# Sequence variants of a minibinder against 2-C-methyl-D-erythritol 2,4-cyclodiphosphate synthase

The target is 2-C-methyl-D-erythritol 2,4-cyclodiphosphate synthase.

Target sequence: MRIGHGFDVHKFGGEGPLVIGGVRIPYTQGLLAHSDGDVVLHAVTDALLGAAALGDIGKLFPDTDPAFKGADSRGLLREAWRRINDKGYQLGNLDVTIIAQAPKMAPHIPQMRVNLAEDLQCHMDDVNVKATTTEQLGFTGRGEGIACEAVALLVKKETGEIVAW

Starting binder sequence: RDPFANPDLAREFERYFNELGRRFAAGERISRRAFVREVRRIMRKYGFHLSRRQGERAFDFARTAGFNYKLVRAFVRNFIRRQ

Co-folded model of the target and the binder:
Amino acid sequence: MRIGHGFDVHKFGGEGPLVIGGVRIPYTQGLLAHSDGDVVLHAVTDALLGAAALGDIGKLFPDTDPAFKGADSRGLLREAWRRINDKGYQLGNLDVTIIAQAPKMAPHIPQMRVNLAEDLQCHMDDVNVKATTTEQLGFTGRGEGIACEAVALLVKKETGEIVAW
Amino acid sequence: RDPFANPDLAREFERYFNELGRRFAAGERISRRAFVREVRRIMRKYGFHLSRRQGERAFDFARTAGFNYKLVRAFVRNFIRRQ
Repeated sequence: MRIGHGFDVHKFGGEGPLVIGGVRIPYTQGLLAHSDGDVVLHAVTDALLGAAALGDIGKLFPDTDPAFKGADSRGLLREAWRRINDKGYQLGNLDVTIIAQAPKMAPHIPQMRVNLAEDLQCHMDDVNVKATTTEQLGFTGRGEGIACEAVALLVKKETGEIVAW
Repeated sequence: RDPFANPDLAREFERYFNELGRRFAAGERISRRAFVREVRRIMRKYGFHLSRRQGERAFDFARTAGFNYKLVRAFVRNFIRRQ
């Protein structure tokens, strides 16, 4: 078994849309980024890459690489996942914490879980997403941006014929 | 295999969840046992097995999703395809 951790932060700015966990969320601002600013998908991608010892999202998908120009965060996640699967890994489980004072994340979490399970081709029960505030403390509490942490467990793929056959 | 590719299953499932969504939005507590029984009945009618435990997991998810048809069908499809 292998663990990985991802952490991402983006500053609020622009008119949006706000995209979190693949969900467009009504809000007055978006997140400033070269991509769609999806802090959840970025943190998840980094956690998975870390667990596979493949570096981070910036190393694999540099902003300067025209092959990934215009790629959305779900597309980058799926490509990272394909490479991790090719190394012989599958998902054990994924746990995600969104740190935001606003907007409320709870109504959108079910769709985020659907999106992640779809992209990782895993059971819904292997993916958890939760949200918290920082009690108006610090940059997240002041509403300056959104942070996300992700923890992923990778397990080796069964070779298909080893145990239950 | 996608159970919701069958339009009759999809229509029956949608009608049930539209009813549940209205009741839930009106403040009604939706019965876990009745939900599990009915979802398992619908799926079985079209040849798909859903265990009692899986039905209970679908209920827990459905409550967080406000019994939204599209979200719950995605959850149930995931369980069927990952069996």

All structures and mutation effects described here are computational predictions, not measurements.

## p.Phe75Tyr

With p.Phe75Tyr, the modelled complex seems far more tightly bound than the starting one. In binder helix 4, Phe75 rests against target Met124. Tyrosine preserves that contact and also reaches target Asp125, forming a hydrogen bond that probably underlies the gain. Binder Arg82 additionally comes against target Cys122. This mutant becomes the working design.

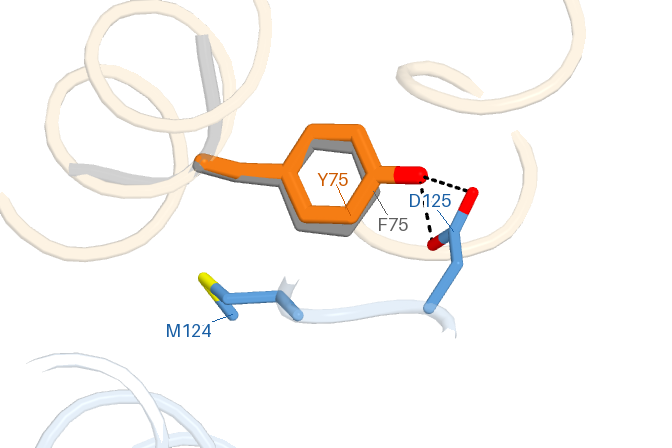
p.Phe75Tyr, with the old side chain in gray, the new one in orange, and target Met124 and Asp125 in blue. Throughout, dashed lines are the polar contacts of just the one model drawn; the text counts only contacts that most of the models share.

## p.Thr64Asp/p.Arg82His

Predicted affinity after p.Thr64Asp/p.Arg82His stands above that of the working design. Position 64, in binder helix 3, only grazes target Pro110 with either side chain. In helix 4, His82 retains the arginine's packing against target Cys122 and His123, but in this model lacks its contact with Gln121 and backbone hydrogen bond to His123. The contacts do not explain the gain, and neither mutation can be credited alone. Both are carried forward.

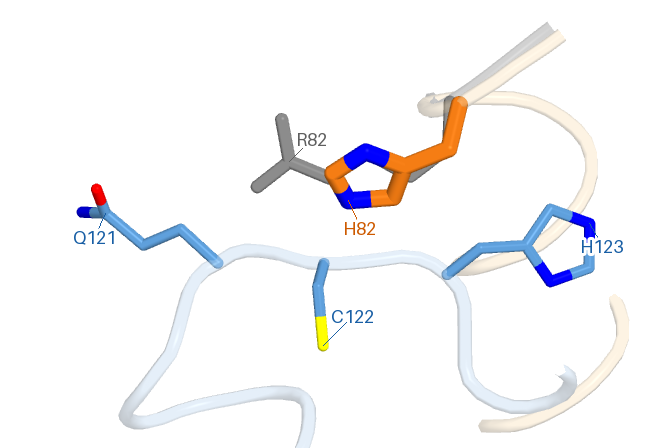
p.Arg82His beside target Gln121, Cys122 and His123.

## p.Phe61Arg/p.Asp64Glu/p.Ala74Arg

After p.Phe61Arg/p.Asp64Glu/p.Ala74Arg, computed affinity is much lower. In the working design, Phe61 of helix 3 lies against target Pro110 and Met124, Ala74 of helix 4 meets target Val114, and Asp64 is peripheral. The mutant cannot be placed reliably and is discarded. Long, charged arginines plausibly suit this nonpolar patch poorly, although the individual effects are unresolved.

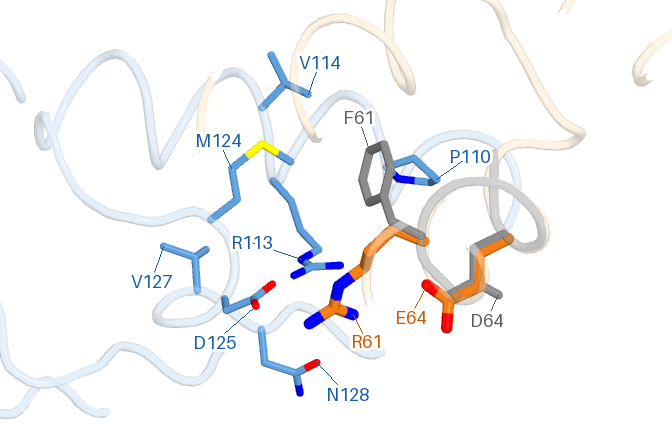
p.Phe61Arg/p.Asp64Glu overlaid on the working design's pose, near target Pro110, Arg113, Val114 and Met124.

## p.Ala65Arg

The p.Ala65Arg mutation is predicted to hurt binding severely. The methyl group of Ala65, in binder helix 3, sits against target Pro110, whereas the arginine mutant has no dependable bound arrangement. The proline ring probably leaves little room for a large, charged neighbor. Alanine is retained.

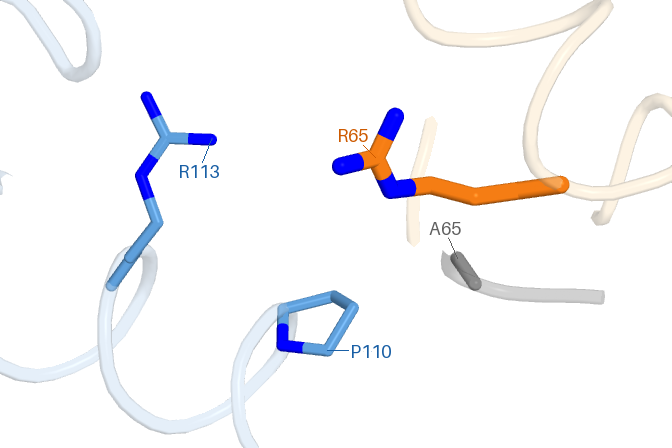
p.Ala65Arg with target Pro110 and Arg113.

## p.Asp60Glu/p.Tyr69Pro/p.Val72Thr

When introduced into the working design, p.Asp60Glu/p.Tyr69Pro/p.Val72Thr has essentially no effect on predicted binding. Binder position 60 in helix 3 and positions 69 and 72 in helix 4 make no persistent target contact before or after, which may explain their tolerance. The mutations are not adopted.

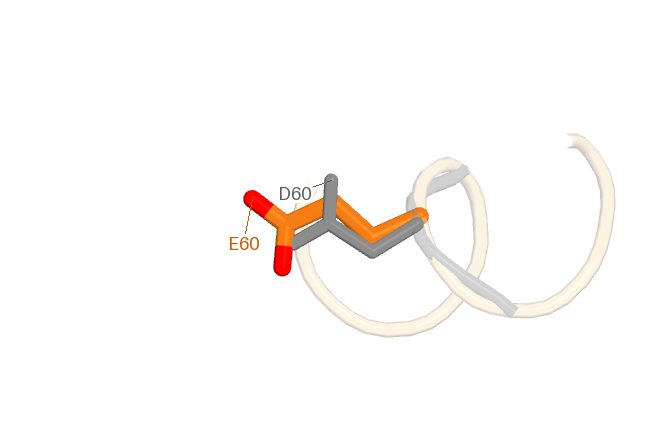
p.Asp60Glu, with no target residue near enough to draw.

## p.Phe61Ile

Compared with the working design, p.Phe61Ile is predicted to bind far worse. Isoleucine fails to maintain the phenylalanine's contacts with target Pro110 and Met124. Binder Ala65 also loses target Pro110, and binder Tyr75 loses both its packing and its hydrogen bond with target Asp125. Hydrophobicity alone thus appears insufficient: the longer, flat ring may seat the surrounding interface in a way that a branched side chain cannot. Phe61 stays.

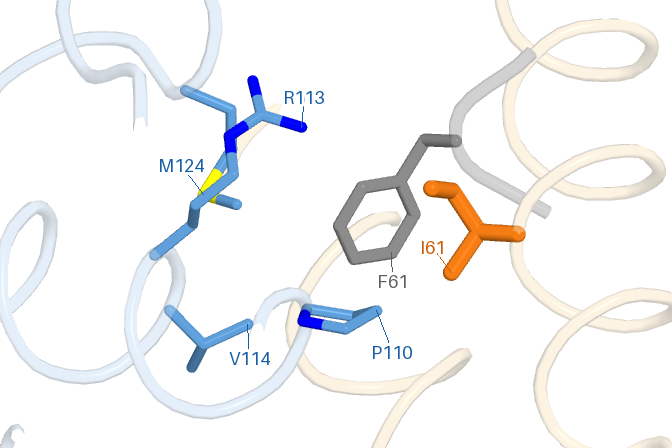
p.Phe61Ile among target Pro110, Arg113, Val114 and Met124.

## p.Arg57Trp/p.Phe61Ile

With p.Arg57Trp/p.Phe61Ile, the modelled complex seems far more loosely bound. Arg57, in binder helix 3, forms a salt bridge with target Asp125 that neutral tryptophan cannot supply, and the Phe61 ring is again removed. The mutant's placement is uncertain, and it is set aside. Because p.Phe61Ile is very damaging alone, the tryptophan's share is unknown.

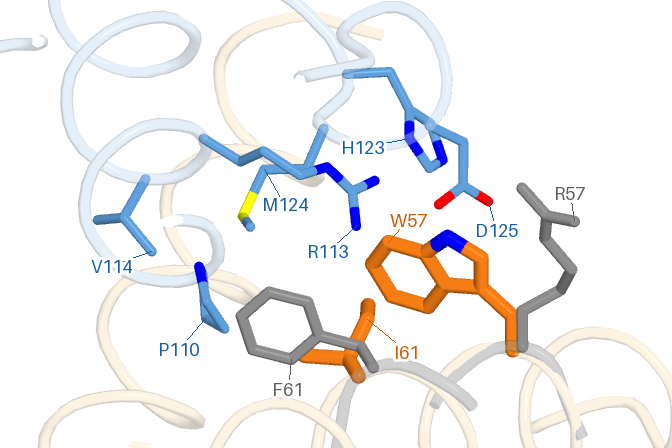
p.Arg57Trp/p.Phe61Ile overlaid on the working design's pose, near target Pro110, Met124 and Asp125.

## p.Tyr75Asp

Expected affinity after p.Tyr75Asp falls below that of the working design. Binder Tyr75 touches target Met124 and Asp125 and hydrogen-bonds to the latter, whereas the short aspartate only brushes Met124. Lost reach is a likely cause, perhaps compounded by repulsion from target Asp125. Tyrosine is kept.

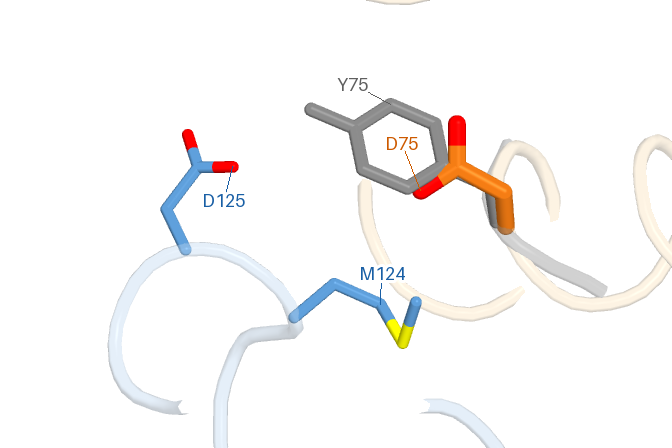
p.Tyr75Asp with target Met124 and Asp125.

## p.Leu71Asp/p.Tyr75Met/p.Phe79His

After p.Leu71Asp/p.Tyr75Met/p.Phe79His, predicted affinity is much lower. Along helix 4 of the working design, Leu71 covers target Pro110 and Gln111, Tyr75 engages target Met124 and Asp125, and Phe79 touches target His123. No reliable complex emerges for the mutant, which is dropped. A charge at a packing position and loss of the tyrosine hydroxyl could both contribute.

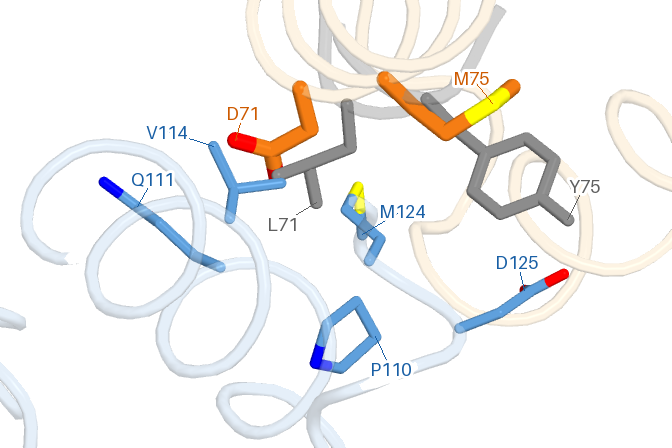
p.Leu71Asp/p.Tyr75Met with target Pro110, Gln111, Val114, Met124 and Asp125.

## p.Arg57Lys/p.Asn78Gln/p.His82Gln

The p.Arg57Lys/p.Asn78Gln/p.His82Gln combination greatly weakens computed binding. Binder Lys57 keeps the salt bridge to target Asp125 but not the arginine's packing. In binder helix 4, Asn78 hydrogen-bonds to the backbone of target Cys122 and Met124, while the longer glutamine keeps only the bond to Met124. Binder Gln82 still touches target His123 but loses Cys122. Together, these losses suggest that side-chain geometry matters even when charge or polarity is conserved. None of the mutations is kept.

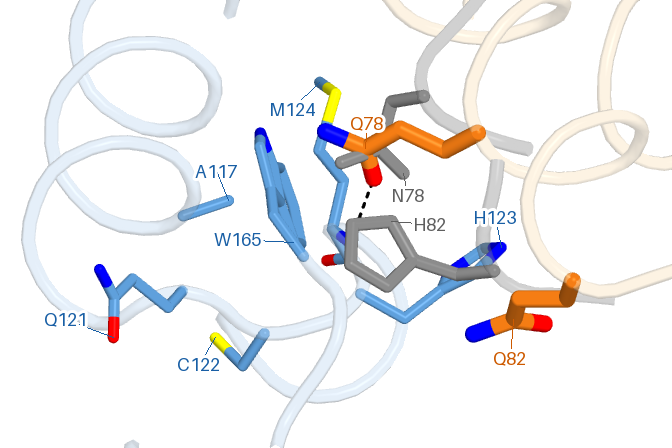
p.Asn78Gln/p.His82Gln beside target Gln121, Cys122, His123 and Met124.

## p.Arg57Asp/p.Ala65Lys

Introducing p.Arg57Asp/p.Ala65Lys strongly impairs predicted binding. Aspartate replaces the binder's salt-bridge partner for target Asp125 with a like charge, and lysine puts bulk and charge where alanine meets target Pro110. Either could be responsible, and the mutant's position is too uncertain to assign new contacts. The working design is unchanged.

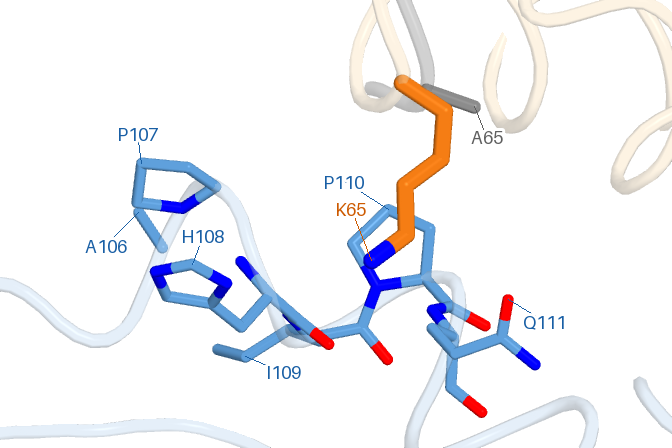
p.Ala65Lys overlaid on the working design's pose, beside target Ala106 through Gln111.

## p.Phe61Tyr/p.Leu71Phe/p.Tyr75Phe

Relative to the working design, p.Phe61Tyr/p.Leu71Phe/p.Tyr75Phe is expected to bind far worse. It yields no trustworthy bound structure and is not retained. Reverting binder position 75 removes the hydroxyl that bonds to target Asp125, which could account for much of the loss. The added hydroxyl at binder position 61 and the larger side chain at 71 may also disturb packing around target Pro110.

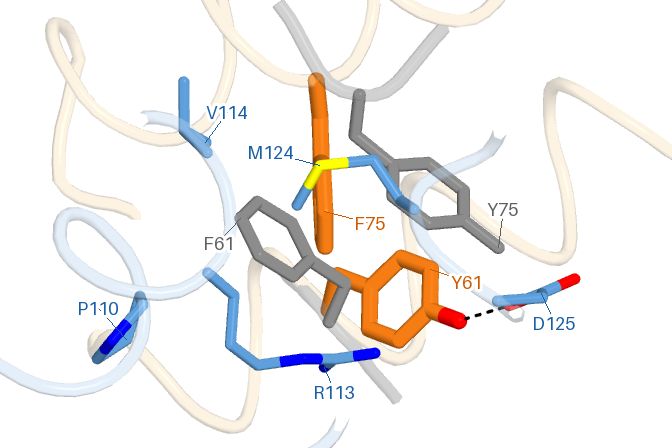
p.Phe61Tyr/p.Tyr75Phe with target Pro110, Arg113, Val114, Met124 and Asp125.

## p.Ala10Val/p.Phe17Val/p.Phe79Ala

With p.Ala10Val/p.Phe17Val/p.Phe79Ala, the modelled complex seems more tightly bound. Positions 10 and 17, in binder helix 1, have no lasting target contact in either form. Binder Ala79 only skims target His123, against which phenylalanine packs, and binder Tyr75 stops packing against target Asp125 while keeping the hydrogen bond. These contacts do not account for the improvement. All three mutations enter the working design.

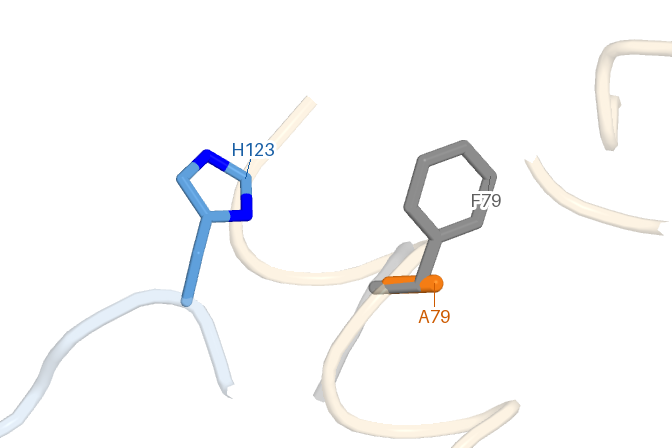
p.Phe79Ala next to target His123.

## p.Arg57Gly/p.Phe61Tyr/p.Ala74Glu

Predicted affinity after p.Arg57Gly/p.Phe61Tyr/p.Ala74Glu stands far below that of the working design. The binder shifts on the target, and its Gly57 offers no salt bridge to target Asp125. Binder Tyr61 still meets target Pro110 and Met124 and adds a hydrogen bond to the Pro110 backbone, while binder Glu74 keeps the contact with target Val114. The lost bridge, glycine's flexibility within a helix, or a charge beside valine may outweigh the new bond. The mutant is rejected.

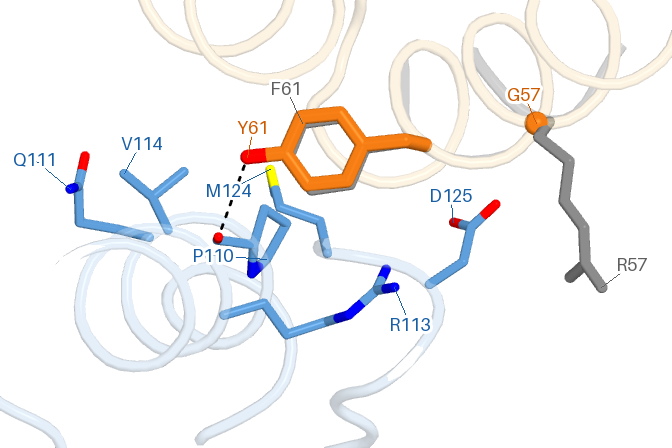
p.Arg57Gly/p.Phe61Tyr near target Pro110, Val114, Met124 and Asp125.

## p.Leu71Asn/p.Tyr75Asn

After p.Leu71Asn/p.Tyr75Asn, computed affinity is much lower. The binder moves, and neither asparagine holds a stable contact, so the links from these positions to target Pro110, Gln111, Met124 and Asp125 disappear. Small polar amides presumably cannot replace the leucine's nonpolar surface and the tyrosine's reach. Neither mutation is carried forward.

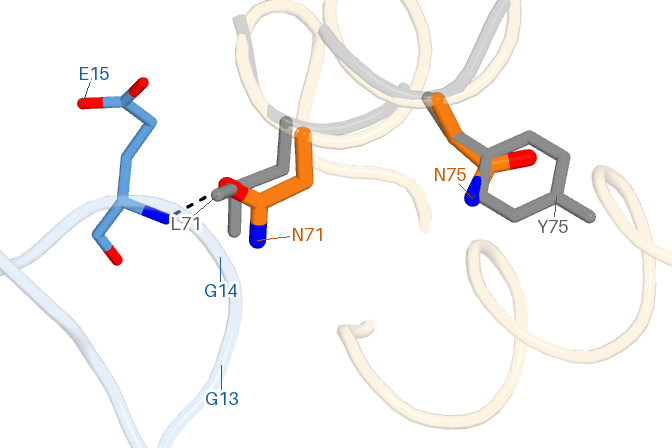
p.Leu71Asn/p.Tyr75Asn, with the earlier binder overlaid on the new pose, near target Gly13, Gly14 and Glu15.

## Final design and interface preferences

The best design carries p.Ala10Val/p.Phe17Val/p.Thr64Asp/p.Phe75Tyr/p.Phe79Ala/p.Arg82His. It is predicted to bind far better than the starting binder, through a confidently modelled interface.

Final binder sequence: RDPFANPDLVREFERYVNELGRRFAAGERISRRAFVREVRRIMRKYGFHLSRRQGERAFDFARDAGFNYKLVRAYVRNAIRHQ

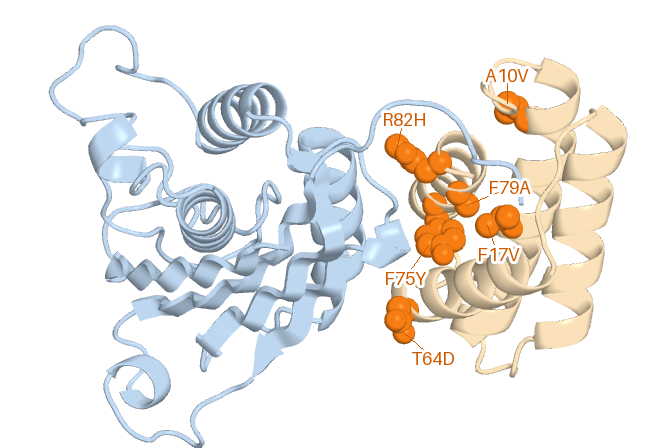
The final complex, with the target in pale blue, the binder in pale orange, and side chains that differ from the start as orange spheres.

The predictions favor a closely fitted nonpolar face on binder helices 3 and 4. It comprises Phe61 against target Pro110 and Met124, a small Ala65 against Pro110, Leu71 against target Pro110 and Gln111, and Ala74 against target Val114. Around it, they favor polar groups of suitable reach: binder Arg57 and Tyr75 for a salt bridge and a hydrogen bond to target Asp125, binder Asn78 for the backbone of target Cys122 and Met124, and binder His82 beside target Cys122 and His123, with a backbone hydrogen bond to the latter in the final model.

Single mutations support the preferences at binder positions 61, 65 and 75, while the rest depend on contacts and combined mutants. The predictions disfavor isoleucine at 61, a bulky charged residue at 65 and loss of the tyrosine at 75. Less directly, they also argue against charged or polar residues at 71 and 74, and against replacing Arg57 or Asn78, even conservatively.